Shaping a minibinder against a cyclic nucleotide-binding domain

The starting design is a 64-residue minibinder that lays two helices against a cyclic nucleotide-binding domain-containing protein from Actinomycetes, mostly along one long loop. Structures and binding changes alike come from prediction, not from the lab.

The target: MAEILDSLDPQDAKRVLAAGTRLTLPQGWSPIGEGTPADKAYLILEGEVSVRRHGEEVARLGAGNVVGESAIVNHTLRSASVVSLTPLKVVHFTSEQLERLADDVPAFGEALRSAAAERIEG

The starting binder: SKKELIKILKELQSFLPKLYKRLKKELKKAGGGDKKTDEKIDKIFHKIWDELMELMMEVYEEEQ

Structure prediction before any mutation:
Amino acid sequence: MAEILDSLDPQDAKRVLAAGTRLTLPQGWSPIGEGTPADKAYLILEGEVSVRRHGEEVARLGAGNVVGESAIVNHTLRSASVVSLTPLKVVHFTSEQLERLADDVPAFGEALRSAAAERIEG
Amino acid sequence: SKKELIKILKELQSFLPKLYKRLKKELKKAGGGDKKTDEKIDKIFHKIWDELMELMMEVYEEEQ
Repeated sequence: MAEILDSLDPQDAKRVLAAGTRLTLPQGWSPIGEGTPADKAYLILEGEVSVRRHGEEVARLGAGNVVGESAIVNHTLRSASVVSLTPLKVVHFTSEQLERLADDVPAFGEALRSAAAERIEG
Repeated sequence: SKKELIKILKELQSFLPKLYKRLKKELKKAGGGDKKTDEKIDKIFHKIWDELMELMMEVYEEEQ
């Protein structure tokens, strides 16, 4: 999986990190449930998550990855559940924040769409 | 205990996707073209989901 922060120059990465809300989550918690409406995406700063569809793990994602972006970008319901495998540090973004970021940091908007397209195909 | 409280709250949270899916399915069967109702259901889901996550975090932090 492409790591979104690594695709951005340092100034753009700082803008992205500043635009969202930092949150920590304990291991074993689920910020995203399959088949539910999407209102936030999460950028992983530390830790690892399990992405699950129909009860089966289909991917594990670590720091630098965004989860939950596909449903927002594509205006669909969540296609997978996301469960923390370790304690997490994340930045989360509302749909409004993502829209502003895509305008203000076009490289981030492109990276977000690219990541969303990869998960739809995979 | 606080562990049991978190367990109960996780169980409650786990029911929300199932109820949401069921509610949306039945609304669609009833001719659910009402966009305002669809959006309101989504907003209610997000509020409950977020409040449960916040409550679980508050309980968890007190255990620290």

The binder's second helix makes most of the contacts. Its D42, F45 and H46 gather around target P37, W49 rests on target P31 and I32, and M53, M56, M57 and Y60 surround target W29. From the first helix, K10 reaches target W29, while P17 and Y20 touch target T36. Each mutant is built on the best design so far, the template, and compared with it.

The first mutant carries M57F, and its predicted affinity moves downward. The methionine lies against target L25, P26 and W29, but with phenylalanine there is no dependable bound structure. A rigid ring may fit poorly where a flexible chain can adapt.

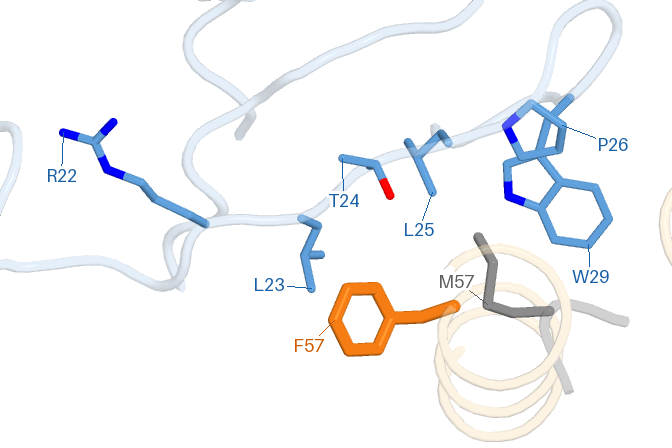
M57F near target L25, P26 and W29, with the old side chain gray, the new one orange and target residues blue. Only one of the repeated predictions is pictured each time, with dashes for its possible hydrogen bonds; the description keeps to bonds found in a majority of the models.

Next is D42E, likely a weaker binder than the template by prediction. The aspartate sits against target P37. Glutamate keeps the charge and adds one carbon, yet the binder's placement becomes uncertain, for reasons that contact doesn't explain.

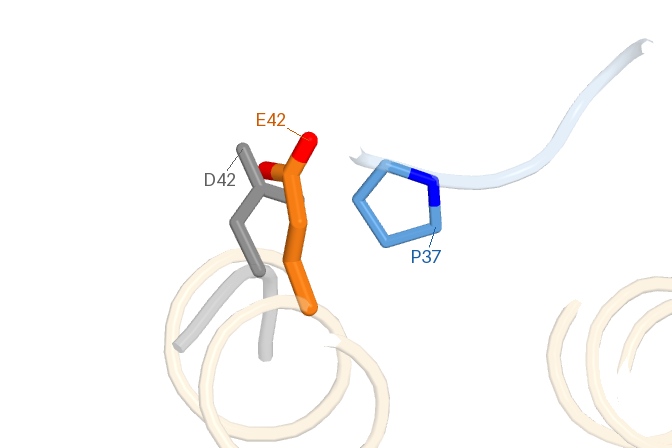
D42E beside target P37.

The expected effect of W49Y on affinity is detrimental. The tryptophan covers target P31 and I32 and hydrogen-bonds to the backbone of P31. The mutant has no convincing pose, perhaps because tyrosine offers a smaller ring and puts its hydrogen-bond donor elsewhere.

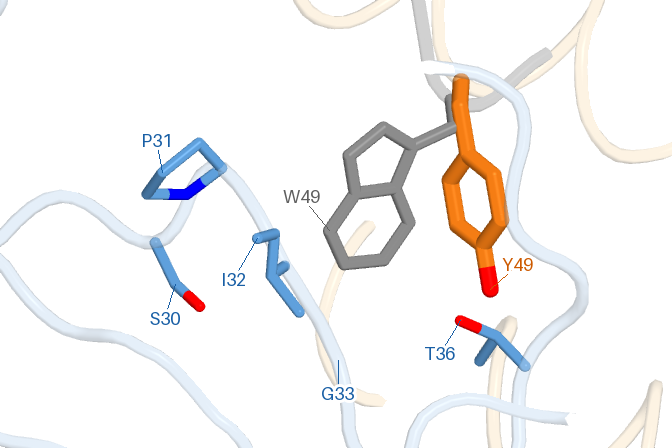
W49Y, overlaid on the template's pose, with target P31, I32 and G33.

With D42V, D50Y and M56L together, predicted affinity falls sharply. In the template, D42 touches target P37, M56 touches target W29, and D50 forms a salt bridge with target K40 while lying near the like charge of target D39. The mutant cannot be placed reliably, and no single substitution can be blamed.

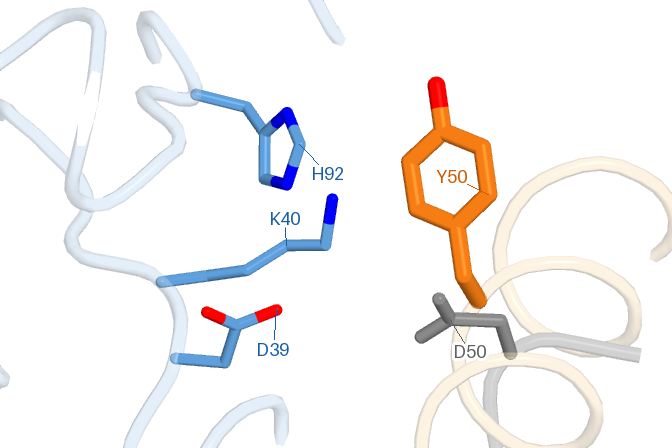
D50Y with target D39, K40 and H92.

M53E is predicted to bind better than the template. The methionine touches only target W29, whereas glutamate lies against target L23, L25, W29 and Y42 and hydrogen-bonds to W29 and Y42. The site looks greasy, but tryptophan and tyrosine both carry donors, and satisfying them probably pays for tucking in a carboxylate. The first helix adjusts too: K10 moves its hydrogen bond from the backbone of target G28 to that of Q27, Q13 takes over its contact with target W29, and Y20 leaves target L77. M53E joins the template.

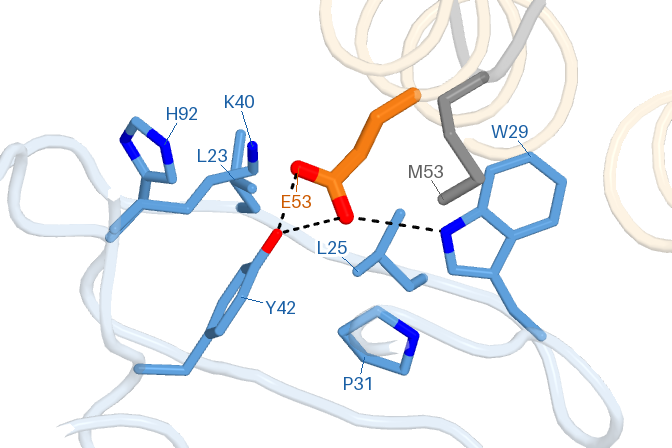
M53E among target L23, L25, W29, K40 and Y42.

At the same position, E53Y has a strongly detrimental predicted effect. The glutamate's bonds to target W29 and Y42 give way to an unresolved binding mode. Tyrosine can hydrogen-bond too, but it is probably too bulky here and lacks the carboxylate's pair of acceptors.

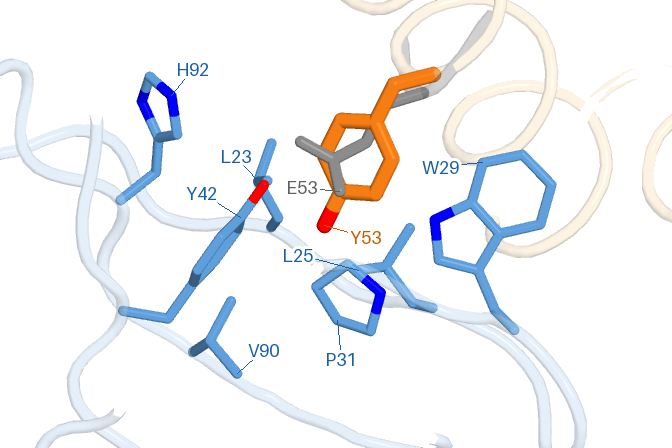
E53Y, overlaid on the template's pose, with target L23, L25, W29 and Y42.

Under F45L, M56F and E61R, modelled affinity drops a long way. The original residues meet three patches: F45 lies on target T36 and P37, M56 on target P26 and W29, and E61 on target T24. With no trustworthy structure for the mutant, their separate roles stay unknown.

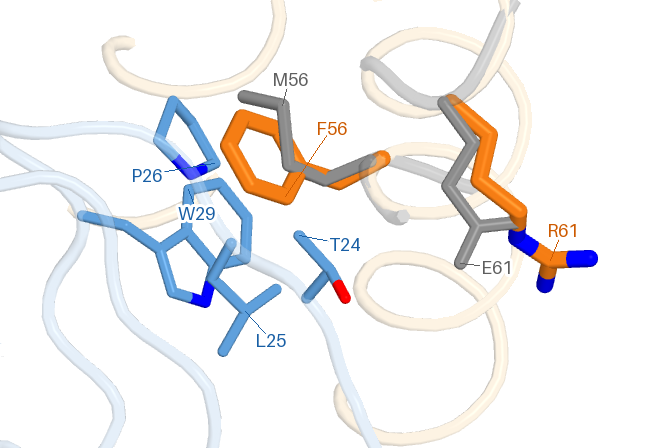
M56F and E61R, overlaid on the template's pose, with target T24, P26 and W29.

F45N alone is expected to bind less well than the template. Phenylalanine covers target T36 and P37, while asparagine only grazes target G35 and T36. Binder P17 and Y20 also lose their hold on this stretch, although K10 and W49 gain contacts elsewhere. The large nonpolar ring seems to help seat both helices on the loop.

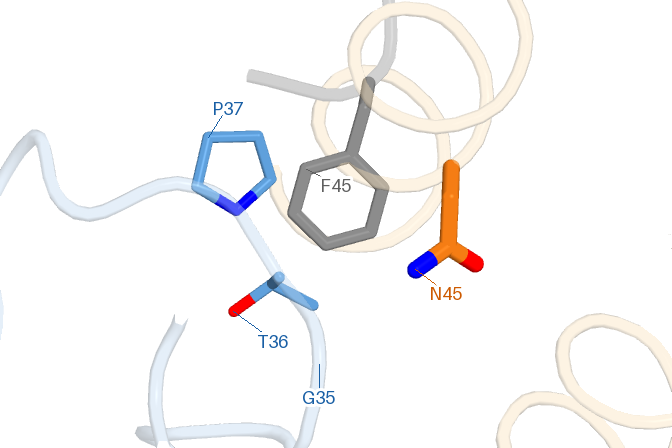
F45N with target G35, T36 and P37.

Combining F45N with M56H and E61Y does severe harm to predicted affinity. Along with the ring at 45, this replaces the methionine on target P26 and W29 and the glutamate on target T24, and no clear pose emerges. The loss exceeds that of F45N alone, suggesting that one or both of the other substitutions add to it.

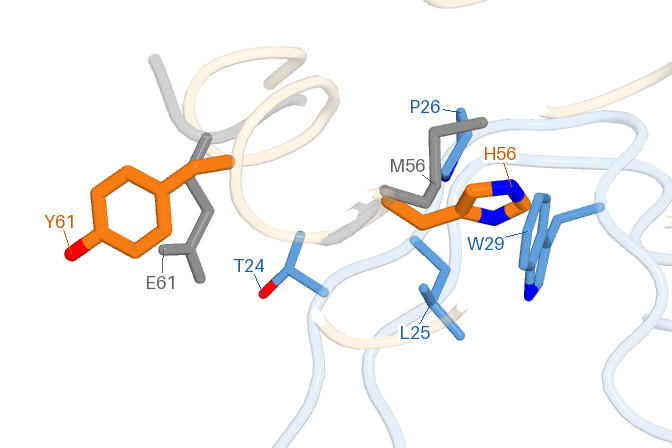
M56H and E61Y, overlaid on the template's pose, with target T24, P26 and W29.

With P17L, M57Q and E61L, predicted affinity hardly moves. Position 17 trades target T36 for G33, and L61 stays on target T24. Q57 keeps the methionine's current contact with target L23 and adds a hydrogen bond to the backbone of T24. Meanwhile, binder F45, H46 and W49 lose touch with target P37, A38 and I32, respectively. Gains and losses may cancel, and the template stays as it is.

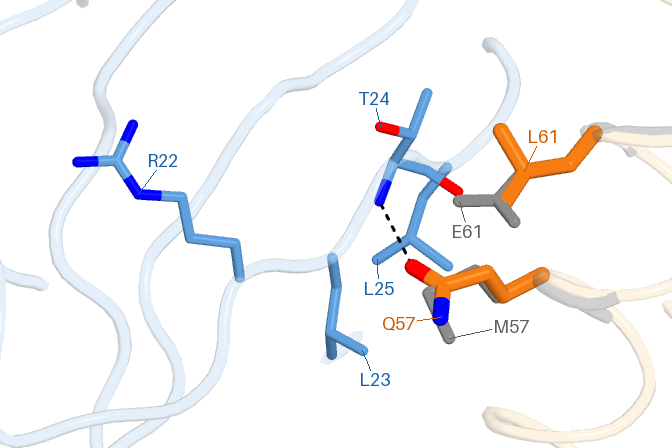
M57Q and E61L beside target L23 and T24.

Y20F is predicted to be much weaker than the template. The tyrosine lies on target T36 and P37, and removing just its hydroxyl leaves the binder's position in doubt. No hydrogen bond to the target is seen for that hydroxyl, so the contacts don't account for the loss.

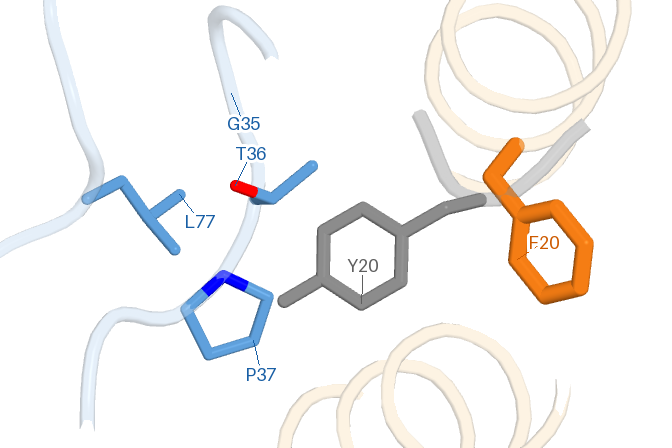
Y20F near target G35, T36, P37 and L77.

The computed effect of Q13S, E53Q and Y60L is heavily detrimental. In the template, Q13 hydrogen-bonds to the backbone of target S30, E53 bonds to target W29 and Y42, and Y60 spans target T24, L25 and P26. The mutant finds no settled pose. Shortening two side chains and neutralizing the third could each cost something, but the effects can't be separated.

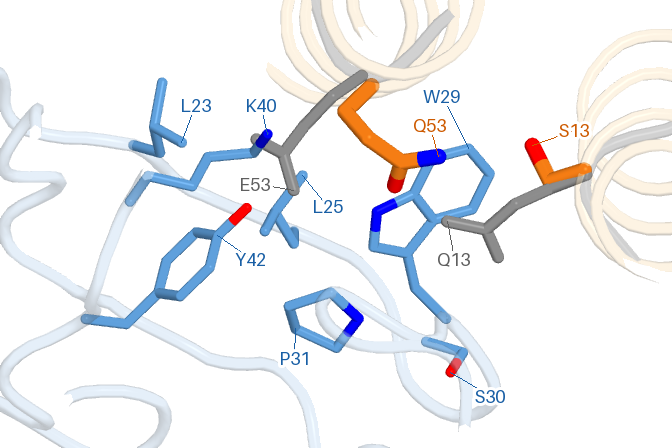
E53Q and Q13S, overlaid on the template's pose, with target W29, S30 and Y42.

Under H46L, predicted affinity moves upward. Histidine touches target P37, A38 and D39 and hydrogen-bonds to D39. Leucine gives up that bond but keeps all three neighbors. Nonpolar cover over the proline and alanine is apparently worth more than the polar link, and H46L enters the template.

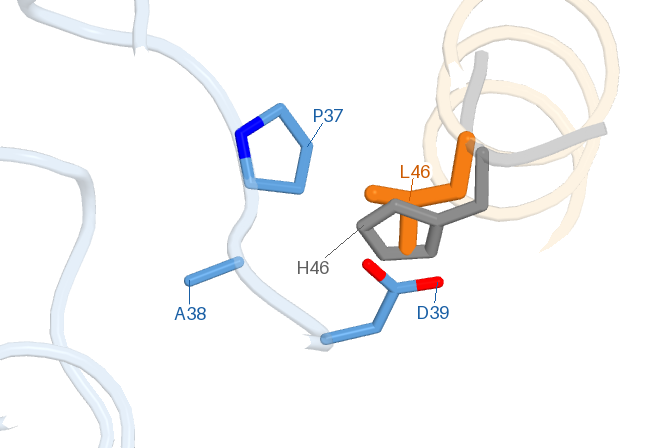
H46L against target P37, A38 and D39.

L46E then comes out far below the template in predicted binding. Glutamate still reaches target P37 and D39, but it loses A38 and brings a negative charge close to that of D39. Repulsion and poorer nonpolar cover are the likely causes, consistent with leucine faring best of the three residues tried here.

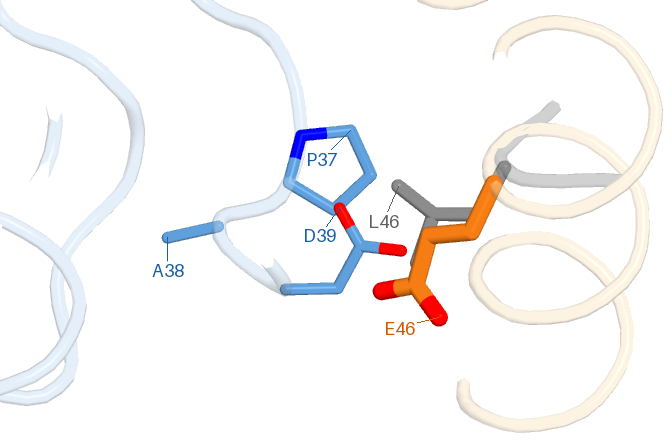
L46E against target P37, A38 and D39.

Together, D50N, M56V and M57S have a beneficial effect on expected affinity. N50 replaces the salt bridge to target K40 with hydrogen bonds to both D39 and K40, plausibly relieving the repulsion from D39. V56 keeps the methionine's contacts with target P26 and W29. S57 gives up target L23 for a hydrogen bond to the backbone of T24. Binder E61 also bonds to that backbone, Y60 reaches target P87, and K10 returns to target W29. The credit belongs to the set, and all three are carried forward.

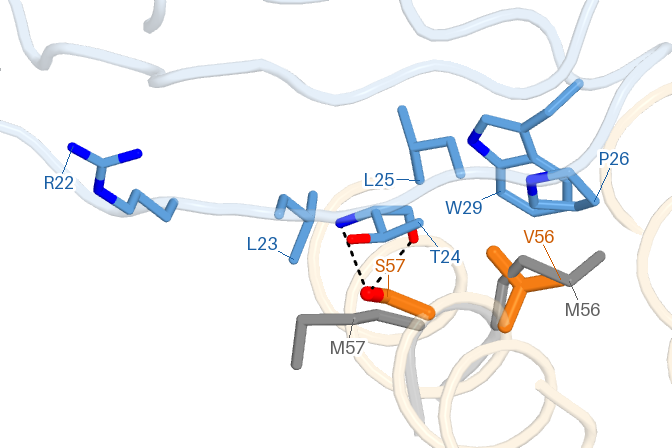
M56V and M57S with target L23, T24, P26 and W29.

With P17R, K21F and Y60F, modelled affinity stays about level. R17 keeps target T36, adds G33 and hydrogen-bonds to the backbone of target E34. K21 loses its own bond to that backbone on becoming phenylalanine, which rests on target G35 and T36, so one bond may stand in for the other. F60 touches the same target T24, L25, P26 and P87 as tyrosine, suggesting that the ring does the work. The template is unchanged.

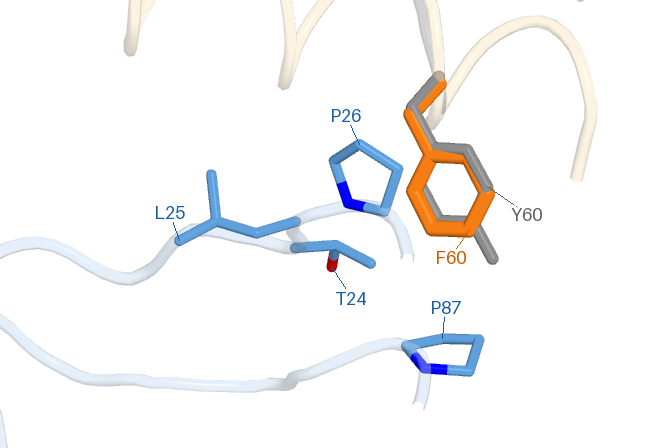
Y60F over target T24, L25, P26 and P87.

The best design overall carries H46L, D50N, M53E, M56V and M57S. It has a confidently modelled interface and is predicted to bind far better than the start.

Its sequence: SKKELIKILKELQSFLPKLYKRLKKELKKAGGGDKKTDEKIDKIFLKIWNELEELVSEVYEEEQ

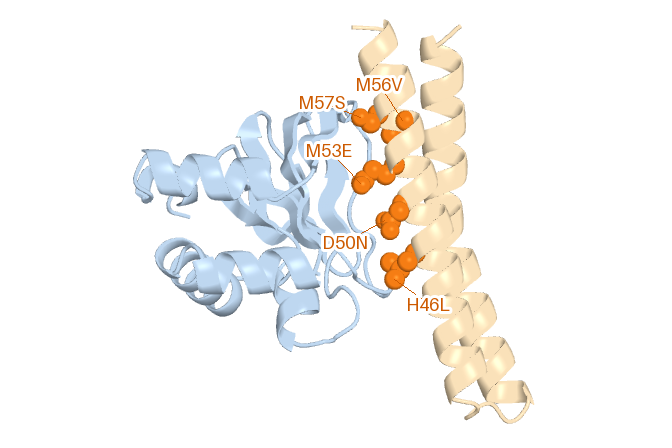
The final complex, with the target pale blue, the binder pale orange and side chains that differ from the start as orange spheres.

For this target, the predictions favor nonpolar cover along the loop, with polar groups where they have specific partners. Around target T36 and P37, that means binder Y20 with its hydroxyl, a ring at 45, leucine at 46, and aspartate rather than glutamate at 42. Tryptophan at 49 suits target P31 and I32. Glutamate at 53 serves as a polar anchor, with a hydrogen bond to target Y42 and, in the final model, a salt bridge to target K40.

With less certainty, because they were changed in groups, the predictions also favor a neutral amide at 50 between target D39 and K40, a compact nonpolar residue at 56 on target P26 and W29, a small donor at 57 for the backbone of target T24, and an aromatic ring at 60. They argue against negative charge at 46 beside target D39, rings at 53 or 57, and a small polar residue at 45. Even conservative substitutions at 20, 42 and 49 lower predicted binding.